Redesigning a minibinder against a DUF2019 domain protein, one mutant at a time

The target is a DUF2019 domain-containing protein from unclassified Pontibacter.

Target sequence: MEKDLIEEYKSLAATCARTDYSDKASVKNHNKAVGRMSKIVEKIATGQTPEKTAQFIDLLNIPEHKTSLWAAIHILEKLSVNKENEQKALSVINLAAQGDSADALGYQYWLKNWKQNQK

Starting minibinder: QEVIKIIPLPKTEEELGKMSEEEQRKVLEQAIKDNGLLPENYFIIIQDKGDEIELYIANKYPGIILKLVPEKQ

Backbone model:
């Protein structure tokens, strides 16, 4: 488990996708999963090999359980990546931000906030 | 799959309109907490469209979408 942070991250995204928001225990498990995903990214950011970072960036290609969106947000918030990978992460979020749905509105606001904090 | 949870606020639109943005934000944060969720996982968006309006929350992370609805009256 500890040595395969990427597989754990993917499993936690699946856990988040299965959350039953009418069940308090399920919501608590969701909250723990979100926190653990953030911790995994922090571990990758602070001391991992370029190989592990590249494996994390490859998650941008995995649409299941919104893993690509999770990874894109965490890359932009917590990792130092080159411009090509930064733009790839932004493109994942930009695609999800299209349209009128409440989900898209959330990503539109995320992008607005991110742009404002760049300068 | 988009998941939307409606969270009724214990304040009317008129009462919210009299509050500062900081006060409005605290009301929204408490509503999030009352539903077992963590406010740090959400962006709280307060939009005033002039003639009428509503407010709600953006997710920081994929998952639940919250819509906060002022009390009627």
């Amino acid at each position: 488990m500890e040595k395969d942070l990427i597989e754990e991250y993917k499993s936690l995204a699946a856990t988040c996708a299965r959350t039953d928001y009418s069940d308090k225990a399920s919501v608590k498990n969701h909250n723990k999963a979100v926190g653990r995903m953030s911790k995994i990214v922090e571990k990758i950011a602070t001391g991992q090999t370029p190989e592990k970072t590249a494996q994390f960036i490859d998650l941008l290609n995995i649409p299941e359980h919104k893993t690509s969106l999770w990874a894109a947000i965490h890359i932009l918030e917590k990792l130092s990546v080159n411009k090509e990978n930064e733009q790839k992460a932004l493109s994942v979020i930009n695609l999800a931000a299209q349209g009128d749905s409440a989900d898209a509105l959330g990503y539109q606001y995320w992008l607005k906030n991110w742009k404002q904090n760049q300068k | 799959q988009e998941v939307i949870k409606i969270i009724p606020l214990p304040k009317t639109e008129e009462e919210l309109g009299k509050m500062s943005e900081e006060e409005q934000r605290k009301v929204l944060e408490q509503a999030i907490k009352d539903n077992g969720l963590l406010p740090e996982n959400y962006f709280i968006i307060i939009q005033d469209k002039g003639d009428e309006i509503e407010l709600y929350i953006a997710n920081k992370y994929p998952g639940i979408i919250l819509k906060l609805v002022p009390e009627k009256q």

The structures and effects described here were all computed by a prediction model, not measured, and may not reflect real binding.

The first mutant combined Glu2Lys + Val3Thr + Phe43His, and its computed binding was essentially unchanged, so the starting design stayed the current lead. Glu2 and Val3 sit in the binder's first loop, where Glu2's side chain hydrogen-bonded to the backbone of the target's Ala102 and Val3 rested against the target's Tyr21. Lys2 and Thr3 held neither contact. On strand 2, Phe43 had packed against the target's Trp110 and Asn113, while the smaller, more polar His43 made only light contact with them. The contacts lost do not explain the level result.

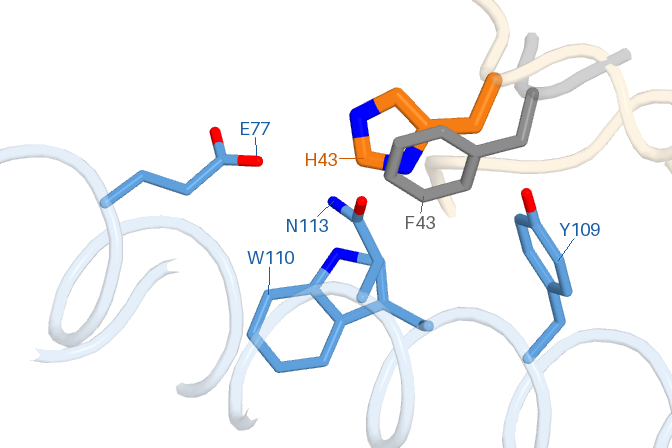
Phe43His, with the old side chain in gray, the new one in orange and the target's Glu77, Tyr109, Trp110 and Asn113 in blue. Throughout, dashed lines are the polar contacts of just the one model drawn; the text goes by what most predictions agree on, which may be fewer bonds.

The next mutant carried one swap, Leu38Ser, in a binder loop, and its predicted binding was reduced. Leu38 had packed against the target's Asn31. Ser38 could not be placed with any certainty. Serine is shorter and more polar than leucine, so it probably could not replace that packing. The current lead was still the starting design.

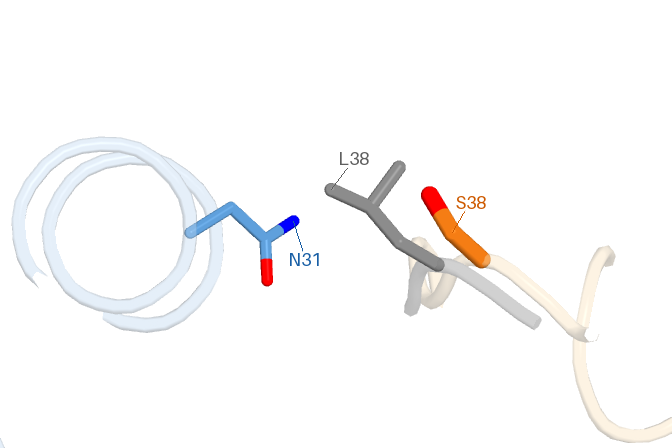
Leu38Ser beside the target's Asn31.

Lys5Glu + Pro62Leu came next, and the modelled interaction was about as strong as before, so the lead did not change. Lys5, on strand 1, had only brushed the target's Tyr21; Glu5 packed against it but brought its negative charge near the target's Asp20. In the loop at 62, proline had covered the target's Lys66, Leu69 and Trp70. Leu62 kept only Trp70, and its backbone hydrogen-bonded to Tyr107. The binder also shifted on the target, and Glu2 lost its bond to Ala102. Gains and losses may simply have offset each other.

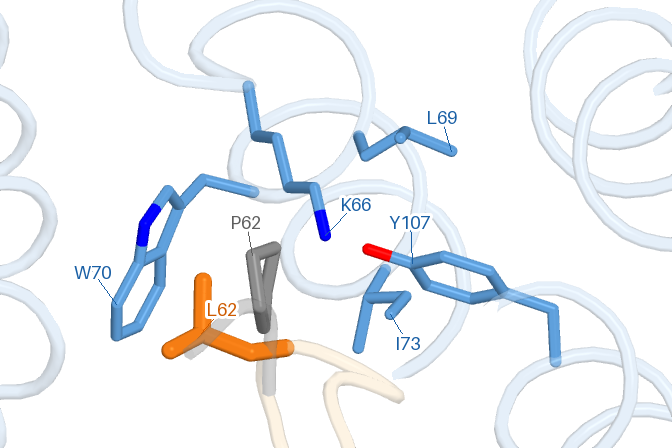
Pro62Leu near the target's Lys66, Leu69, Trp70, Ile73 and Tyr107.

The Val3Trp mutant put a large aromatic side chain in the first loop, and computed binding neither rose nor fell appreciably. Val3 had leaned on the target's Tyr21, whereas Trp3 reached Lys66 and Asp103 instead. Meanwhile Glu2 lost its hydrogen bond to the backbone of Ala102, and Ile65 on strand 4 traded Asp103 for Leu105. The bigger side chain found new partners, but probably at the expense of its neighbors' contacts. The starting design remained the lead.

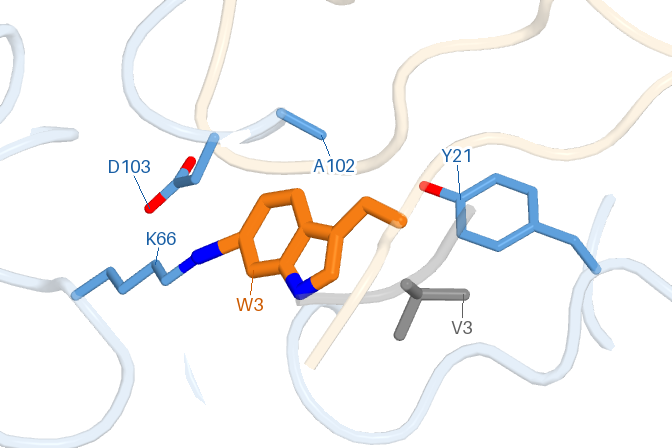
Val3Trp with the target's Tyr21, Lys66, Ala102 and Asp103.

With Ile4Ser + Ile45Val + Pro62Gln, predicted binding improved, and all three swaps were carried forward in a new current lead. Ser4, in the first loop, packed against the target's Tyr21, where Ile4 had only grazed Ala102. Val45, on strand 2, kept Tyr109 and added Leu105. Gln62 gave up Leu69 but held Trp70 and packed on Cys16; its side chain hydrogen-bonded to the backbone of Cys16, and its own backbone bonded to Lys66. Glutamine's polar side chain may suit this spot, but the binder also shifted, and the three swaps cannot be ranked separately.

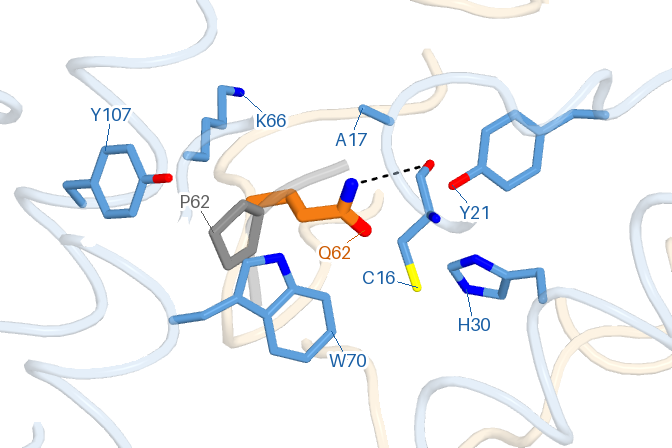
Pro62Gln near the target's Cys16, Ala17, Tyr21, His30, Lys66, Trp70 and Tyr107.

Gly36Ala, a single swap in the loop after helix 2, was predicted to destabilize the complex strongly. Gly36 had no side chain to offer, but its backbone hydrogen-bonded to the target's Asn31. With alanine, the model was no longer sure where the residue sat, and that bond was not seen. The likely reason is size: even one added methyl group may be too much here. The lead kept its glycine.

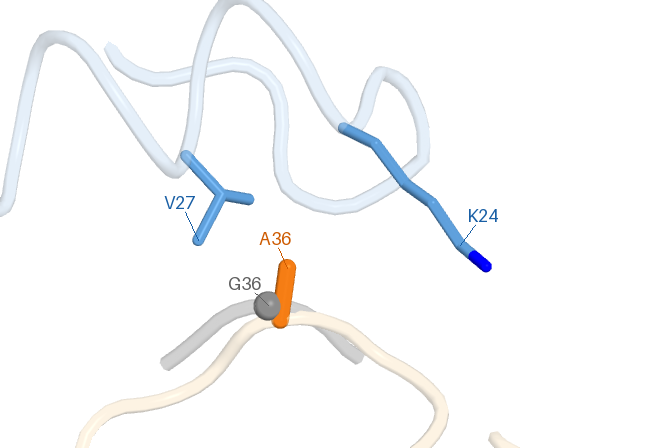
Gly36Ala beside the target's Lys24 and Val27.

The Ile64Ser mutant changed strand 4, and the modelled interaction became far stronger, making this the new current lead, with Ser64 kept. In the previous lead, Ile64 had packed against the target's Ala102, Leu105 and Gly106; Ser64 made only light contact with Tyr21 and Asp103. Some contacts disappeared, including a salt bridge from Lys60 to Glu77 and a hydrogen bond from Tyr42 to His30. Others appeared: Phe43 packed on Asn113 and Tyr61 on Val34. The smaller serine may have let these aromatic neighbors settle better, though the contacts alone do not account for so large a gain.

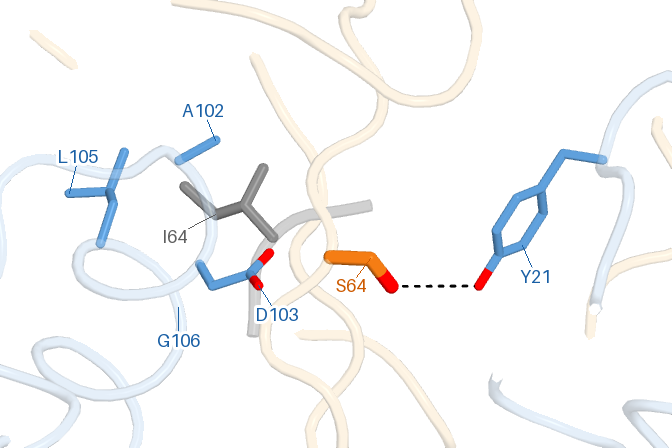
Ile64Ser with the target's Tyr21, Ala102, Asp103, Leu105 and Gly106.

Leu37Ala + Ile44Val + Ala58Met followed, and computed binding went down sharply. Leu37, in the loop next to Gly36, had packed against the target's Tyr21 and Val27. Ile44 on strand 2 and Ala58 on strand 3 had made only slight contact with Tyr109 and Gly106. None of the three new residues was placed reliably. Alanine is much smaller than leucine, so lost greasy packing at 37 is a plausible cause, but the swaps were not tested apart. The lead was unchanged.

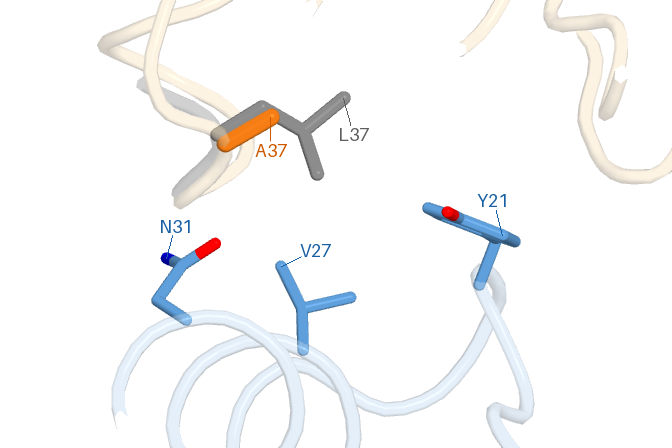
Leu37Ala with the target's Tyr21, Val27 and Asn31.

Alanine returned at position 36 in Gly36Ala + Tyr42Ile + Ile46Val, and predicted binding was reduced. This time Ala36 was placed, kept its backbone hydrogen bond to the target's Asn31 and packed against Lys24, Val27 and Lys28. On strand 2, Ile42 lost Tyr42's light touch on Tyr21 and His30, and Val46 lost the backbone hydrogen bond that Ile46 had made to Tyr109. Phe43 also let go of Asn113. The extra bulk at 36 may again have been unwelcome, but three swaps share the result. The lead stood.

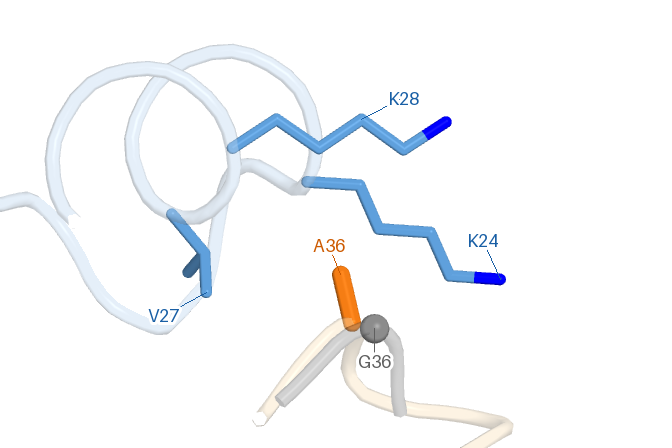
Gly36Ala beside the target's Lys24, Val27 and Lys28.

In the mutant Leu37His + Gln47Met + Lys60Gln, the modelled interaction got much weaker. His37 packed on the target's Asp23, Lys24 and Val27 and formed a backbone-to-backbone hydrogen bond with Tyr21, but it gave up Leu37's packing on that tyrosine. Met47 on strand 2 and Gln60 in a loop actually gained packing, on Leu105 and Trp110. Yet the binder shifted, and Gly36 lost its hydrogen bond to Asn31, as Leu38 lost its packing there. A polar ring probably replaces leucine poorly, though the blame cannot be assigned to one swap. The lead was not replaced.

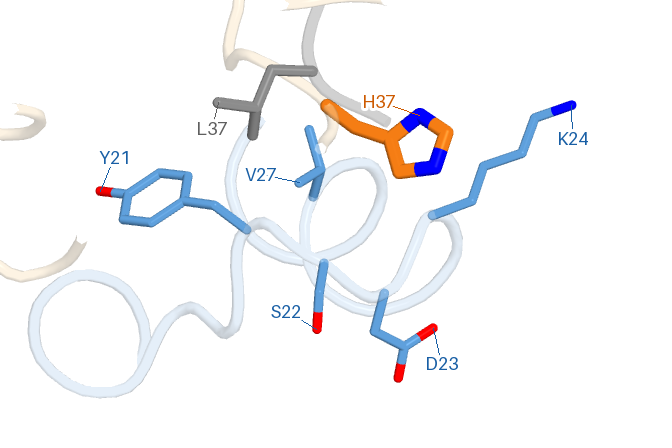
Leu37His with the target's Tyr21, Ser22, Asp23, Lys24 and Val27, the old binder laid onto the new pose.

Leu66Ile, alone on strand 4, brought predicted binding down. Both side chains packed against the target's Tyr21, and they are equally greasy and equal in atom count, differing only in where they branch. The one listed loss was elsewhere: Ile46's backbone hydrogen bond to Tyr109. The contacts give no clear reason for the drop; the change in side-chain shape may matter. Leu66 stayed in the lead.

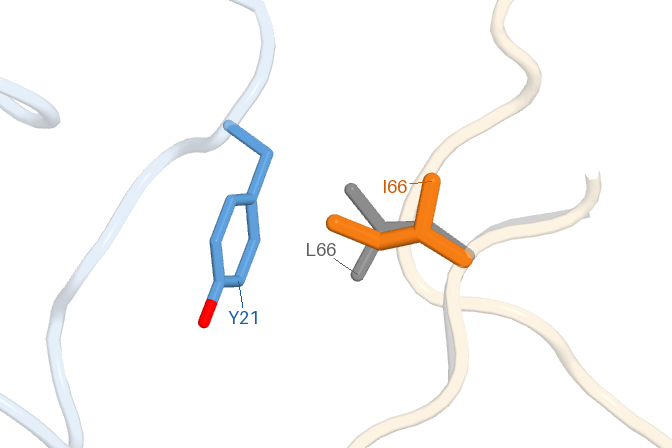
Leu66Ile against the target's Tyr21.

Glu2Arg + Gln62Glu was predicted to stabilize the complex, and both swaps passed into a new current lead. Arg2, in the first loop, touched the target's Ala102 as lightly as Glu2 had. At 62, Gln62 had hydrogen-bonded through its side chain to the backbone of Cys16; Glu62 hydrogen-bonded to His30 instead. It kept its packing on Trp70 and its backbone hydrogen bonds to Lys66 and Tyr107. The new bond to His30 may have helped, but the two swaps were made together, so neither can claim the gain.

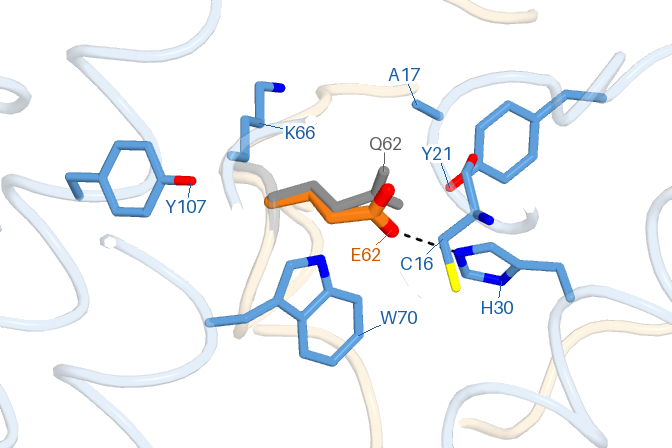
Gln62Glu near the target's Cys16, Ala17, Tyr21, His30, Lys66, Trp70 and Tyr107.

Glu62Trp then tried a large aromatic at that loop position, and computed binding fell steeply. Trp62 packed on the target's His30, Lys66 and Trp70, more contact surface than Glu62 had. But it lost the hydrogen bond to His30 and the backbone bond to Lys66, and neighboring Tyr61 lost its own backbone bond to Tyr107. Swapping a charged side chain for a greasy one probably suits this polar edge badly. Glu62 remained.

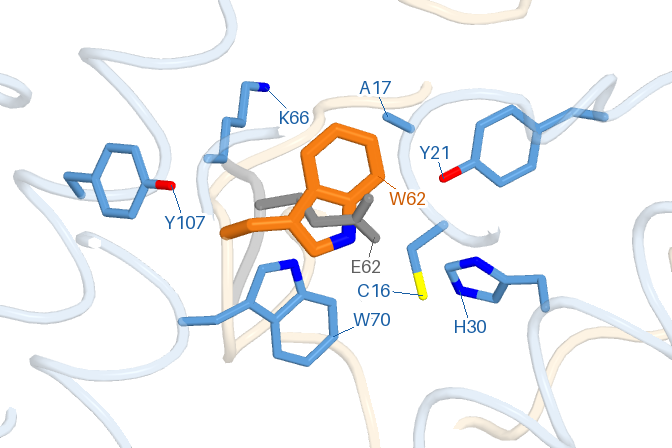
Glu62Trp near the target's Cys16, Ala17, Tyr21, His30, Lys66, Trp70 and Tyr107.

Glu62Phe, a smaller aromatic at the same place, was also predicted to weaken the complex severely. Phe62 packed on the target's Lys66 and Trp70 and kept both backbone hydrogen bonds, to Lys66 and Tyr107. It still lost the side-chain bond to His30, and Tyr61 again lost its backbone bond to Tyr107. As with tryptophan, the likely problem is a side chain with no polar group to offer. The lead was unaltered.

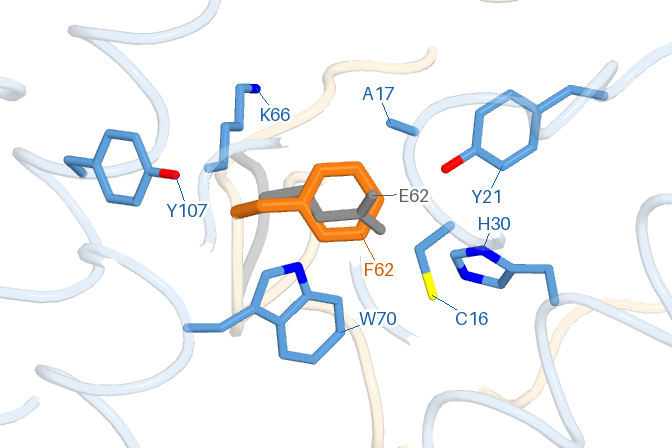
Glu62Phe near the target's Cys16, Ala17, Tyr21, His30, Lys66, Trp70 and Tyr107.

For Ile46Tyr + Tyr61Trp, the modelled interaction was again much weaker. Tyr46, on strand 2, lost the backbone hydrogen bond that Ile46 had made to the target's Tyr109. In the loop, Trp61 still packed on Trp70, Ile73 and His74 and added Glu77 and Lys78, but gave up Val34 and the backbone bond to Tyr107. Glu62 exchanged its bond to His30 for a salt bridge with Lys66. The bulkier tryptophan may fit the pocket less well than tyrosine, but the pair was not separated. The lead held.

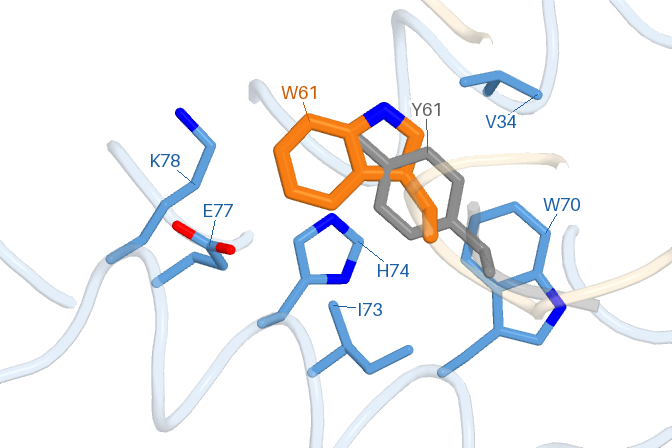
Tyr61Trp with the target's Val34, Trp70, Ile73, His74, Glu77 and Lys78.

Val3Glu + Lys5Ile, at the binder's first loop and strand 1, reduced predicted binding. By now Val3 made no lasting contact with the target, and neither did Glu3. Ile5 still packed on Tyr21, as Lys5 had, though without its positive charge. The visible losses were nearby and on strand 2: Ser4 left Tyr21, Val45 left Leu105, and Ile46 lost its backbone bond to Tyr109. These may account for the drop, but not for which swap caused it. The lead kept Val3 and Lys5.

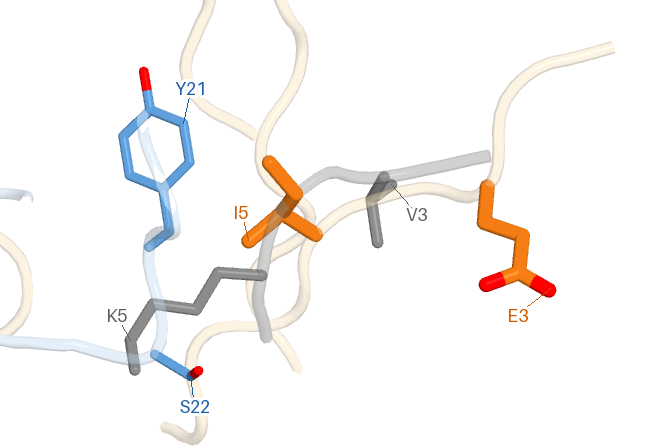
Lys5Ile and Val3Glu with the target's Tyr21 and Ser22.

Leu38Lys + Val45Ile + Ser64Val left computed binding roughly level. Lys38 still packed on the target's Asn31, perhaps because its long carbon chain can cover what serine could not. Ile45 kept both of Val45's partners, Leu105 and Tyr109. Val64 packed on Tyr21, which Ser64 had barely met. Against that, Leu37 lost Val27 and Ile46 lost its backbone bond to Tyr109. The lead was not displaced.

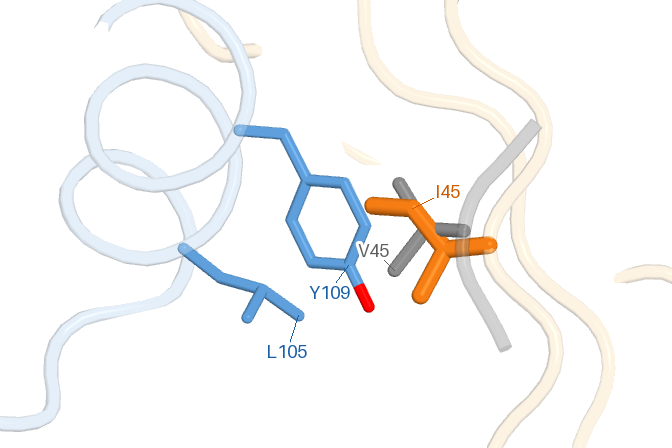
Val45Ile with the target's Leu105 and Tyr109.

Lys5Tyr + Glu62Arg likewise produced no real change in predicted binding. Tyr5 packed on the target's Tyr21 and Ser22. Arg62 kept Trp70 and both backbone hydrogen bonds, packed on Cys16, Ala17 and Lys66, and hydrogen-bonded through its side chain to the backbone of His65. It also set its positive charge near that of Lys66, and strand 2 lost Val45's packing on Leu105 and Ile46's bond to Tyr109. New contacts and new costs probably balanced, so the lead stayed put.

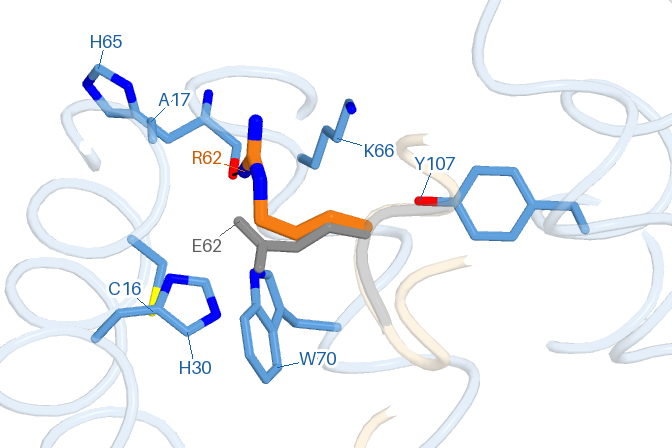
Glu62Arg with the target's Cys16, Ala17, His30, His65, Lys66, Trp70 and Tyr107.

The overall best is therefore the Glu2Arg + Gln62Glu mutant, which also carries Ile4Ser, Ile45Val and Ile64Ser. Its computed binding is far better than that of the starting design.

Final design: QRVSKIIPLPKTEEELGKMSEEEQRKVLEQAIKDNGLLPENYFIVIQDKGDEIELYIANKYEGSILKLVPEKQ

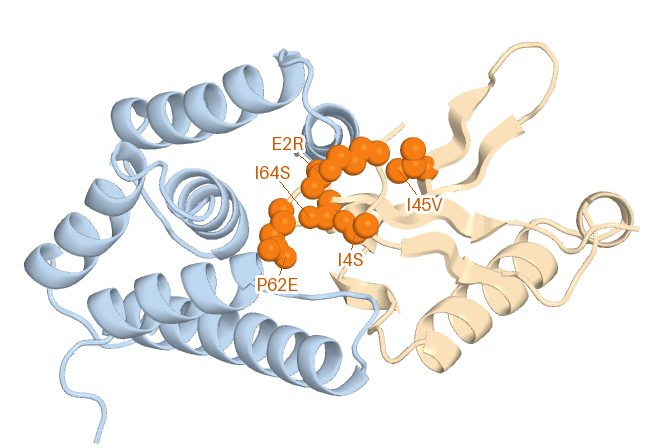
The whole final complex, with the target in pale blue, the binder in pale orange and the side chains that differ from the start as orange spheres.

What do the predictions favor against this target? At 62, they favor a long, polar side chain beside His30, Lys66 and Trp70. Glutamate is in the best design, arginine came out level alongside another swap, and phenylalanine and tryptophan each did badly alone. Next door, Tyr61 fills a pocket lined by Val34, Trp70, Ile73 and His74, and is best kept.

Around the target's Tyr21, Val27 and Asn31, they favor glycine at 36, where alanine alone was costly, and probably leucine at 37, since alanine and histidine both came with large drops, though never alone. Position 38 needs length: serine was worse, while lysine was tolerated in company. Leucine at 66 is preferred to isoleucine.

On strand 2, Phe43 packs on Tyr109, Trp110 and Asn113, and valine or isoleucine at 45 covers Leu105 and Tyr109. At 64, serine clearly beat isoleucine, although valine did no evident harm in a combination. Positions 2, 3 and 5 look more forgiving, with the caution that glutamate at 3 and isoleucine at 5 together lowered the prediction. Above all, avoid judging a swap by added contact alone: tryptophan at 62 touched more of the target and was still predicted to bind far worse.